Researcher: The target is a PhzF family phenazine biosynthesis protein from Vibrio vulnificus, and the binder is a 74-residue minibinder.

Target sequence: LGAGAAIISKYQLDNVVFNSKHGEVVITKKNDLYTLVLPSWEGIACPVPEEISDVAAGSIDVFSTRDLVLVFPTVEMVLSFQPDDDRFRKLNEYHALIVTAPDGKSGYVLRYFAPKIGISEDLATGSAQCSLAPYWFKILGSDSLTVRQLSTSGGYFEVERNANSLITVLAQAKLREIAI

Starting binder: SNTLYLDLTDDQFYDIIDILLRFMISMAERRRRREDGDDDDDDDGSISLAELRDVLRQFFSPEEVRRIMAALQQ

The two are predicted to dock like this:
Amino acid sequence: LGAGAAIISKYQLDNVVFNSKHGEVVITKKNDLYTLVLPSWEGIACPVPEEISDVAAGSIDVFSTRDLVLVFPTVEMVLSFQPDDDRFRKLNEYHALIVTAPDGKSGYVLRYFAPKIGISEDLATGSAQCSLAPYWFKILGSDSLTVRQLSTSGGYFEVERNANSLITVLAQAKLREIAI
Amino acid sequence: SNTLYLDLTDDQFYDIIDILLRFMISMAERRRRREDGDDDDDDDGSISLAELRDVLRQFFSPEEVRRIMAALQQ
């Protein structure tokens, strides 16, 4: 094993770092597991836009980054949410619509709609976590949360607030306790 | 350290994050299925390595894409 394995390990890239004006994005592979580090964005509280007031009924918090975020009290309200793409397109301020809710005490769910770019509902939206994870870390009082994106294909992953207050995204954790 | 550094334009930032997350979820699901011995590989909506490479080619040179893919496949 020794020398051959060590030589192979020396020539592999460990990290890819993408620099942007929005911060660094880092993807790392270790032991067949990937982690993604994302910048954290502070949401700005805002009123519900009049154009979508009907579909936002029942939301308990609203804030924005690039995207408009509606926070609902339950997973069921996110599942049953019916977007109005035509009304959302009339808003010039926001790229996309995120609806989210707490998922127990240690997680959250989301759905993502981007009709302005021709995507009715996105399947797995990494950039949404830049907005959502900082919000939910604060609201739920936890540095480690499970995340479910409630699209047809689904997205299951974890977010952690790391030592630099950035967001570490891990792919769906394998739950050893499920074998019980 | 074996780190590859690349710059994103403003337009690329969101697309790169989203494709990387989809790739990570796809790879985690494939690994879980292999560990469980489940050969039901019905990963509709997942991203293939070829699809990831095709998206990256829109942003980076062929050599840069090759290096990114090498890092993510190893």
């Amino acid at each position: 094993l020794g020398a051959g394995a060590a030589i192979i390990s020396k020539y592999q890239l460990d990290n890819v770092v993408f620099n942007s004006k929005h911060g660094e994005v880092v993807i790392t592979k270790k032991n067949d597991l990937y982690t993604l580090v994302l910048p954290s964005w502070e949401g700005i509280a805002c009123p519900v836009p009049e154009e979508i007031s009907d579909v936002a009924a029942g939301s308990i918090d609203v804030f924005s980054t690039r995207d408009l975020v509606l926070v609902f009290p339950t997973v069921e309200m996110v599942l049953s949410f019916q977007p109005d793409d035509d009304r959302f397109r009339k808003l010039n301020e926001y790229h996309a619509l995120i609806v989210t809710a707490p998922d127990g005490k240690s997680g959250y769910v989301l759905r993502y709609f981007a009709p302005k770019i021709g995507i009715s509902e996105d399947l797995a939206t990494g950039s949404a976590q830049c907005s959502l994870a900082p919000y939910w870390f604060k609201i739920l009082g936890s540095d480690s949360l499970t995340v479910r994106q409630l699209s047809t294909s689904g997205g299951y992953f974890e977010v952690e607030r790391n030592a630099n207050s950035l967001i570490t995204v891990l792919a769906q954790a394998k739950l050893r306790e499920i074998a019980i | 350290s074996n780190t590859l550094y690349l710059d994103l334009t403003d337009d690329q930032f969101y697309d790169i994050i989203d494709i990387l997350l989809r790739f990570m979820i796809s790879m985690a699901e494939r690994r879980r299925r292999r560990e469980d011995g489940d050969d039901d590989d019905d990963d509709d909506g997942s991203i293939s390595l070829a699809e990831l490479r095709d998206v990256l080619r829109q942003f980076f040179s062929p050599e840069e894409v090759r290096r990114i893919m090498a890092a993510l496949q190893q």

How does the binder sit?

Modeller: Its opening strand pairs with the target strand spanning Asn15 to Asn19. Its first helix lies across target Phe18, Val25, Ile27 and Leu36 and reaches Gly126 and Ser127, while its third helix meets target Leu13, Phe18 and Tyr34. All structures and binding effects here are computed, not measured. Each trial is compared with the parent, the best design so far.

Researcher: The first trial is p.Leu6Lys/p.Tyr14Met/p.Gln74Phe. Binder Leu6 pairs with the target strand and touches its Phe18, Tyr14 rests on target Trp41 and Arg66, and Gln74 meets target Gln12 and Lys29. Tell me plainly whether this helps or harms binding.

Modeller: It harms predicted binding badly. Lys6 loses target Phe18 and the backbone bond to Val17. Met14 keeps the old contacts and adds target Ser127, while Phe74 only grazes the target. Weaker strand pairing may be responsible, but no substitution is isolated.

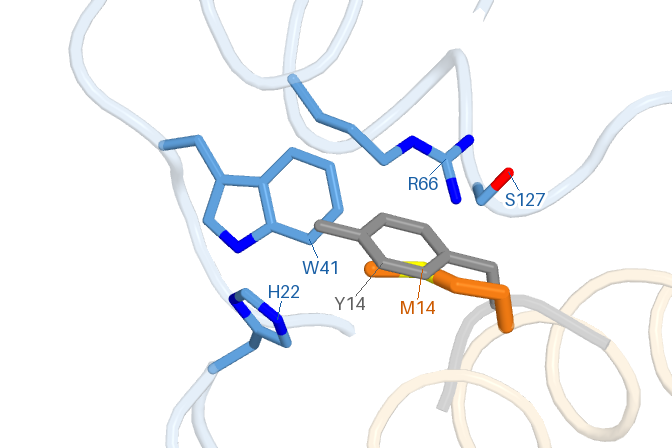
Close-up of p.Tyr14Met with target His22, Trp41, Arg66 and Ser127, showing the old side chain in gray, the new in orange and target residues in blue. Only one of the repeated predictions is pictured each time, with dashes for its possible hydrogen bonds; some don't hold up in repeat predictions, and the text doesn't count them.

Researcher: Binder Asn2 touches target Gln12 and Leu13 and makes backbone bonds to Asp14 and Asn15. Could you help me understand how p.Asn2Thr affects recognition?

Modeller: Predicted recognition is essentially the same, so the parent stays. Thr2 retains only target Leu13 and Asp14, suggesting that this end of the strand has some slack.

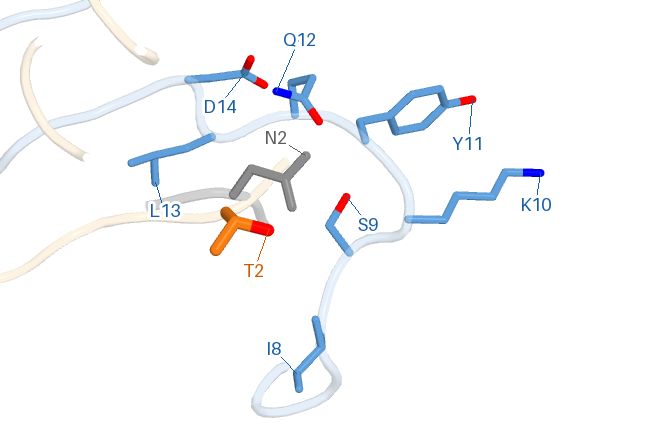
Close-up of p.Asn2Thr with target Ile8 through Asp14.

Researcher: Besides Leu6 on the strand, the binder has Glu35 salt-bridged to target Lys174, and Leu72 against target Ile27 and Tyr34. True or false: p.Leu6Ala/p.Glu35Ala/p.Leu72Ile would cost it binding.

Modeller: True, the predicted loss is large. No reliable bound arrangement emerges, so I cannot describe new contacts. Shrinking one hydrophobic anchor, reshaping another and removing a charge pair could each contribute.

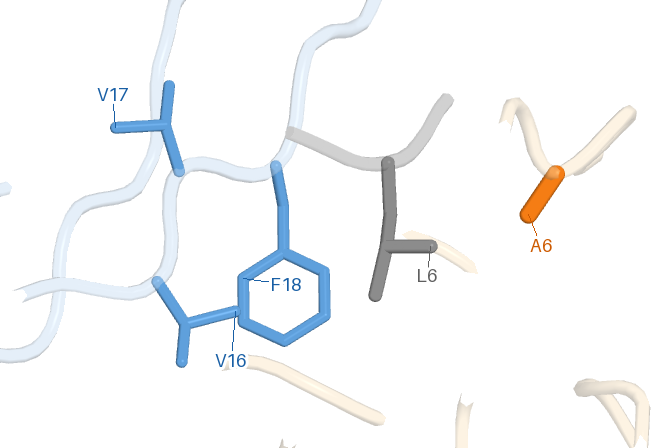
Close-up of p.Leu6Ala, overlaid on the parent's pose, with target Val16, Val17 and Phe18.

Researcher: If we swap in p.Leu72Phe alone, at that contact with target Ile27 and Tyr34, does the binder hold on any differently?

Modeller: Yes, its predicted hold weakens. Phe72 keeps both partners and adds a backbone bond to target Lys29, while binder Gln74 leaves target Gln12. The ring may be too bulky here, though the contacts don't clearly explain the loss.

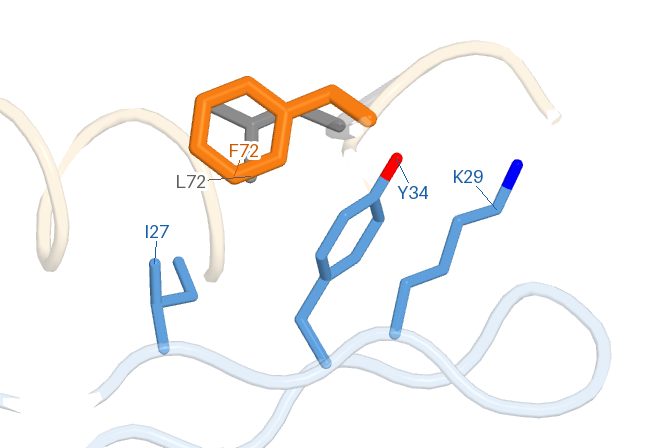
Close-up of p.Leu72Phe with target Ile27, Lys29 and Tyr34.

Researcher: Binder Arg22 just brushes target Ala124. Verdict on p.Arg22Lys?

Modeller: Neutral in the prediction, and not kept. Lys22 forms a salt bridge with target Asp122 and a hydrogen bond to the Ala124 backbone. Competition from water may leave such polar contacts little net value.

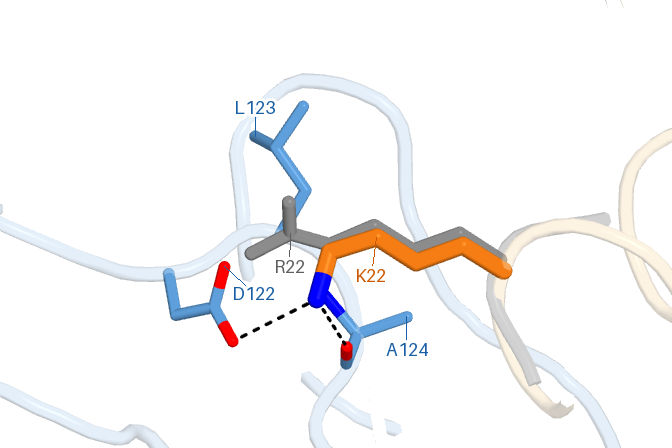
Close-up of p.Arg22Lys with target Asp122, Leu123 and Ala124.

Researcher: Binder Ile17, in the first helix, presses against target Val25, Leu38, Gly126 and Ser127. Does p.Ile17Ala help or harm?

Modeller: It helps predicted binding, and this becomes the parent. Ala17 touches only target Ser127, but binder Phe13 now reaches target Cys130, and the start of the binder's strand gains contact with target Asp14. Isoleucine may have crowded the site, with alanine letting the helix settle better.

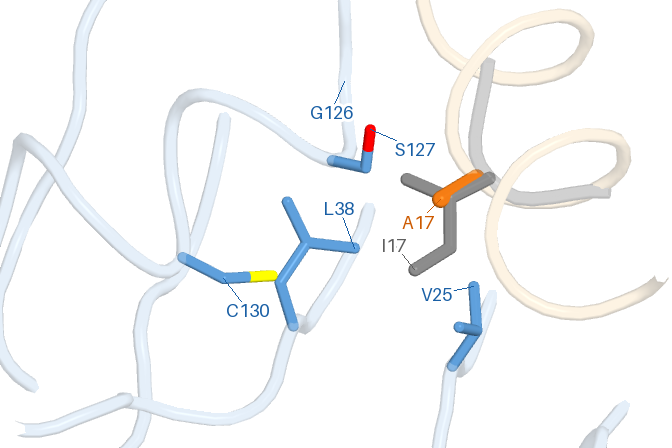
Close-up of p.Ile17Ala with target Val25, Leu38, Gly126, Ser127 and Cys130.

Researcher: Binder Asp10 salt-bridges target Lys21, Tyr14 lies against target Trp41, Arg66 and Ser127, and Ala17 also meets Ser127. I wonder what p.Asp10Val/p.Tyr14Arg/p.Ala17Asp does to recognition.

Modeller: Predicted recognition suffers greatly. Val10 loses the salt bridge, Arg14 shifts to target His95, and Asp17 hydrogen-bonds to target Ser127. Putting a carboxylate beside hydrophobic residues is probably costly, and Arg14 may be repelled by target Arg66, but the effects cannot be separated.

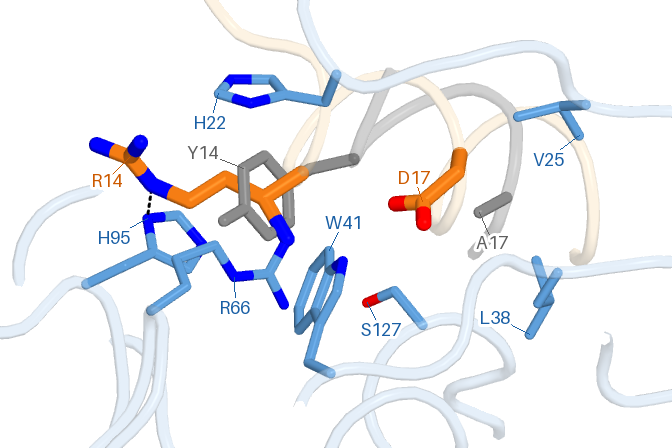
Close-up of p.Tyr14Arg/p.Ala17Asp with target His22, Val25, Leu38, Trp41, Arg66, His95 and Ser127.

Researcher: Binder Leu4 touches target Leu13 and Val16, Ile16 touches target Phe18, and Met24 nestles among target Ile27, Tyr34, Thr35, Leu36, Leu170 and Ala171. True or false: p.Leu4Phe/p.Ile16Val/p.Met24Ser would cost binding.

Modeller: True, and heavily, by prediction. Phe4 keeps its backbone pairing but loses its side-chain packing, Val16 still reaches target Phe18, and Ser24 hardly meets the target. Emptying the methionine's hydrophobic pocket is a plausible cause, although the other substitutions may share it.

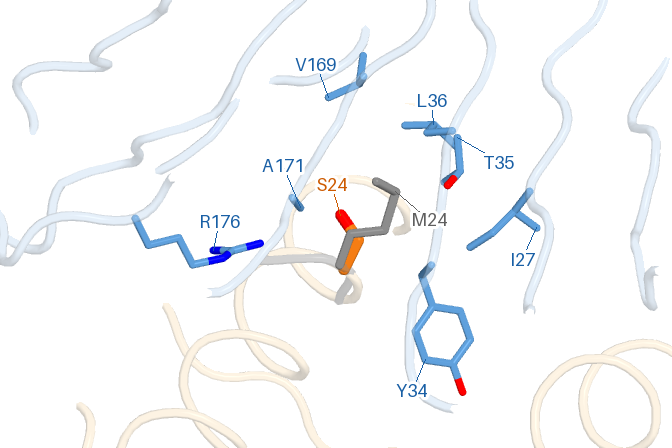
Close-up of p.Met24Ser with target Ile27, Tyr34, Thr35, Leu36, Val169, Ala171 and Arg176.

Researcher: Binder Ile25 leans on target Phe157. With p.Ile25Leu, does the binder hold on any differently?

Modeller: Not really; the modelled hold is as before, and the parent stays. Leu25 keeps target Phe157 and adds Ala171, while binder Asn2 loses some hydrogen bonding. Either aliphatic shape seems to suit this spot.

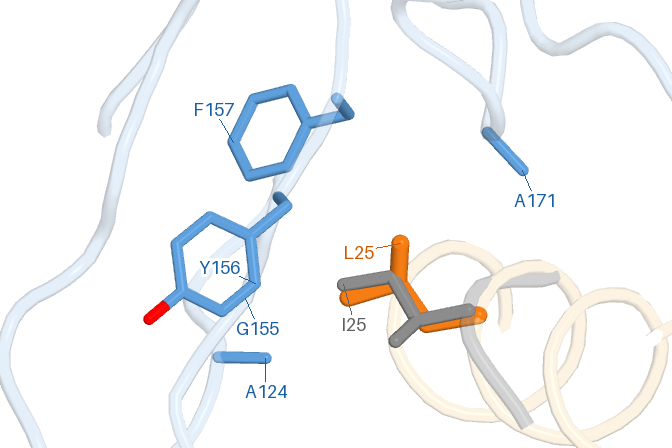
Close-up of p.Ile25Leu with target Ala124, Gly155, Tyr156, Phe157 and Ala171.

Researcher: Binder Asp10 pairs with target Lys21, Leu49 in the second helix has no lasting target contact, and Ala71 touches target Leu13. Verdict on p.Asp10Gly/p.Leu49Phe/p.Ala71Ile?

Modeller: Beneficial in the prediction, so all three enter the parent. Ile71 spans target Leu13, Asp14 and Val16. Gly10 gives up the salt bridge, nearby binder Leu8 gains target Ser20, and Phe49 skims target Tyr34. Fuller hydrophobic packing at 71 or a more flexible loop at 10 could explain the gain, but neither is tested alone.

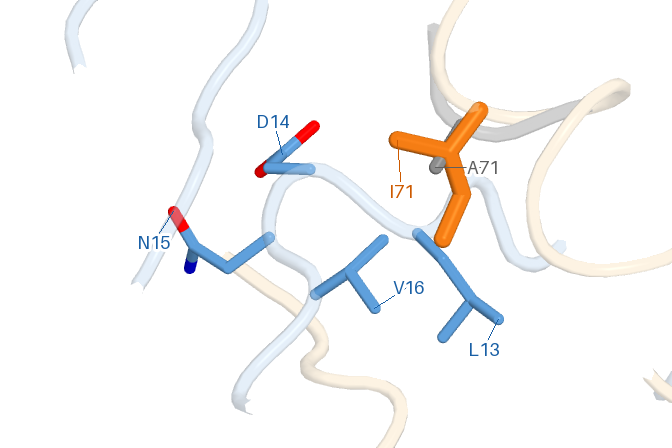
Close-up of p.Ala71Ile with target Leu13, Asp14, Asn15 and Val16.

Researcher: Binder Tyr5 lies on target Val17, Arg22 now rests on target Ala124, and Gln73 makes no consistent contact. Plainly, does p.Tyr5Arg/p.Arg22Lys/p.Gln73Arg help or harm?

Modeller: Neither, really, as predicted, and none is kept. Arg5 still covers target Val17, probably with its aliphatic stem, and Arg73 makes a backbone bond to target Lys29. Lys22 again bridges to target Asp122 without evident benefit.

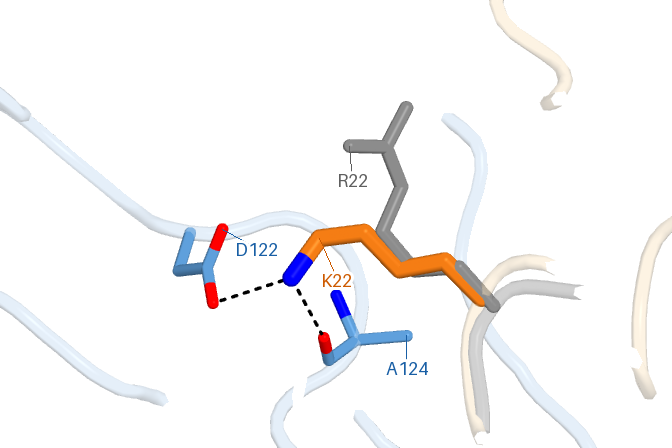
Close-up of p.Arg22Lys with target Asp122 and Ala124.

Researcher: Binder Ile16 touches target Phe18, Ile68 touches target Val16 and Phe18, and Leu72 sits on target Ile27 and Tyr34. Help me understand the effect of p.Ile16Leu/p.Ile68Glu/p.Leu72Glu on recognition.

Modeller: Predicted recognition suffers severely, and the complex cannot be placed with confidence. The glutamates would put charges against a hydrophobic surface, which seems a likelier cause than the conservative change at 16.

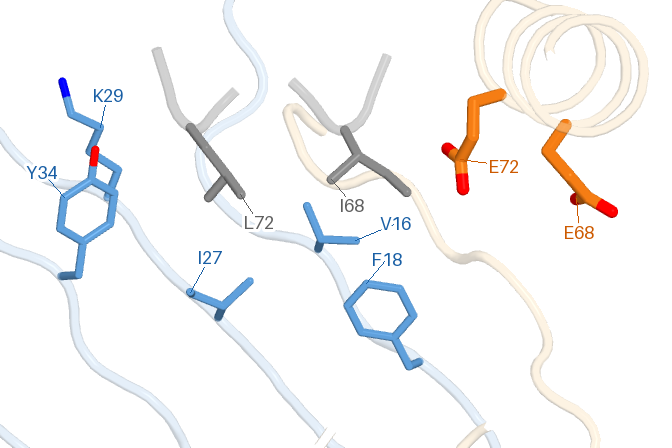
Close-up of p.Ile68Glu/p.Leu72Glu, overlaid on the parent's pose, with target Val16, Phe18, Ile27, Lys29 and Tyr34.

Researcher: Binder Ala17 meets target Ser127, Asp44 grazes target Ser153, and Gln74 hydrogen-bonds with target Leu13 and Lys29. True or false: p.Ala17Leu/p.Asp44Asn/p.Gln74Asn would cost binding.

Modeller: True, a large loss is predicted, with no trustworthy pose to inspect. Leucine restores bulk at 17, which fits the idea of crowding there, though the other substitutions could matter too.

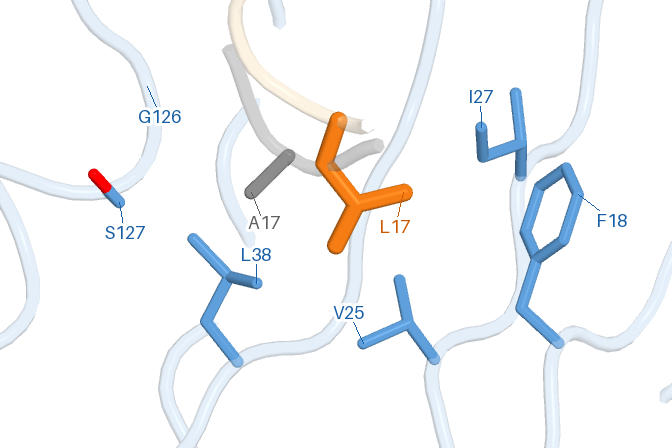
Close-up of p.Ala17Leu with target Phe18, Val25, Ile27, Leu38, Gly126 and Ser127.

Researcher: Binder Ile25 still touches target Phe157. If we swap p.Ile25Leu into the current parent, does the hold differ?

Modeller: Not really; it is predicted to be about the same, and the parent stays. Leu25 again adds target Ala171, and binder Ser1 bonds to target Asn15, but these contacts apparently add little.

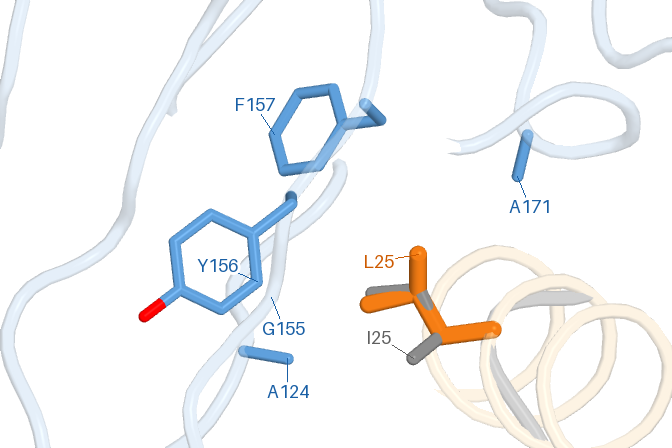
Close-up of p.Ile25Leu with target Ala124, Gly155, Tyr156, Phe157 and Ala171.

Researcher: Binder Phe13 sits among target Ser20, His22, Val25, Pro39, Trp41 and Cys130, while binder Arg32 and Arg67 have no stable target partners. Verdict on p.Phe13Trp/p.Arg32Ala/p.Arg67Gln?

Modeller: Detrimental to predicted binding. Trp13 keeps those neighbours and adds target Ser127, but binder Leu8 loses target Ser20. Ala32 barely reaches target Leu175, and Gln67 stays clear. The larger ring may overfill its pocket, though removing the arginines could also affect the binder's helices or charge.

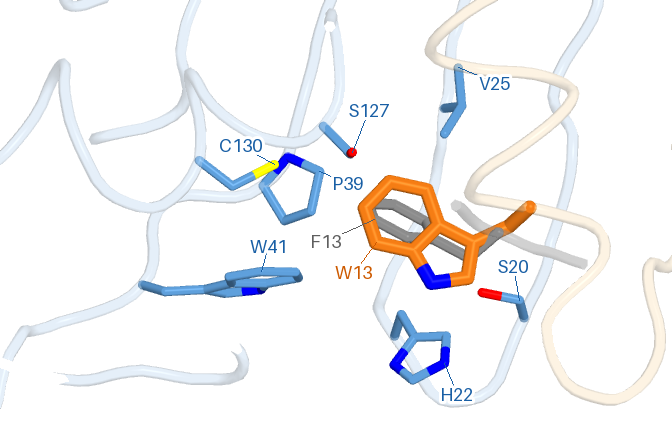
Close-up of p.Phe13Trp with target Ser20, His22, Val25, Pro39, Trp41, Ser127 and Cys130.

Researcher: Which design comes out best overall?

Modeller: The one carrying p.Asp10Gly/p.Ile17Ala/p.Leu49Phe/p.Ala71Ile. It is predicted to bind far better than the start, with a confidently modelled interface.

Final binder: SNTLYLDLTGDQFYDIADILLRFMISMAERRRRREDGDDDDDDDGSISFAELRDVLRQFFSPEEVRRIMAILQQ

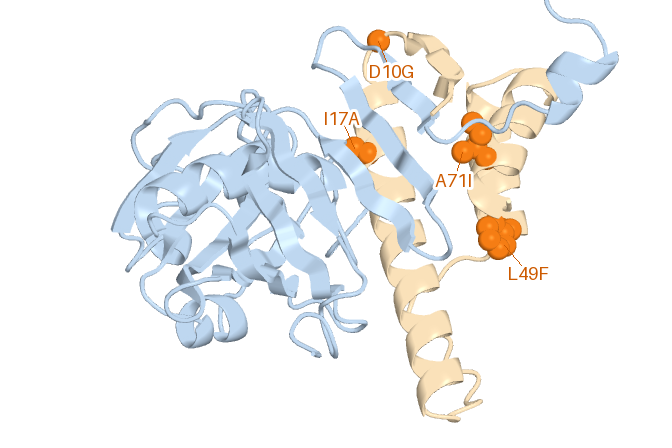
The whole final complex, with the target in pale blue, the binder in pale orange and side chains that differ from the start as orange spheres.

Researcher: What does this target want from a binder?

Modeller: The predictions favor a strand paired with target Asn15 to Asn19, backed by well-fitted hydrophobic side chains. On the binder, that means Leu4 against target Val16, and Leu6, Ile16 and Ile68 around target Phe18. Phe13 fills the pocket by target Trp41, with Tyr14 alongside, Met24 lies against target Tyr34 and Leu36, and Leu72 covers target Ile27 and Tyr34. Position 17, facing target Ser127, does best small, and isoleucine at 71 belongs to a favored combination. Binder positions 2, 5, 22, 25 and 73 tolerate the changes tried, and an added salt bridge to target Asp122 brings no clear predicted gain.

They argue against phenylalanine at 72 and, less certainly because those substitutions come in groups, against bulk or charge at 17, tryptophan at 13, a small polar residue at 24, and charges at 6, 68 or 72.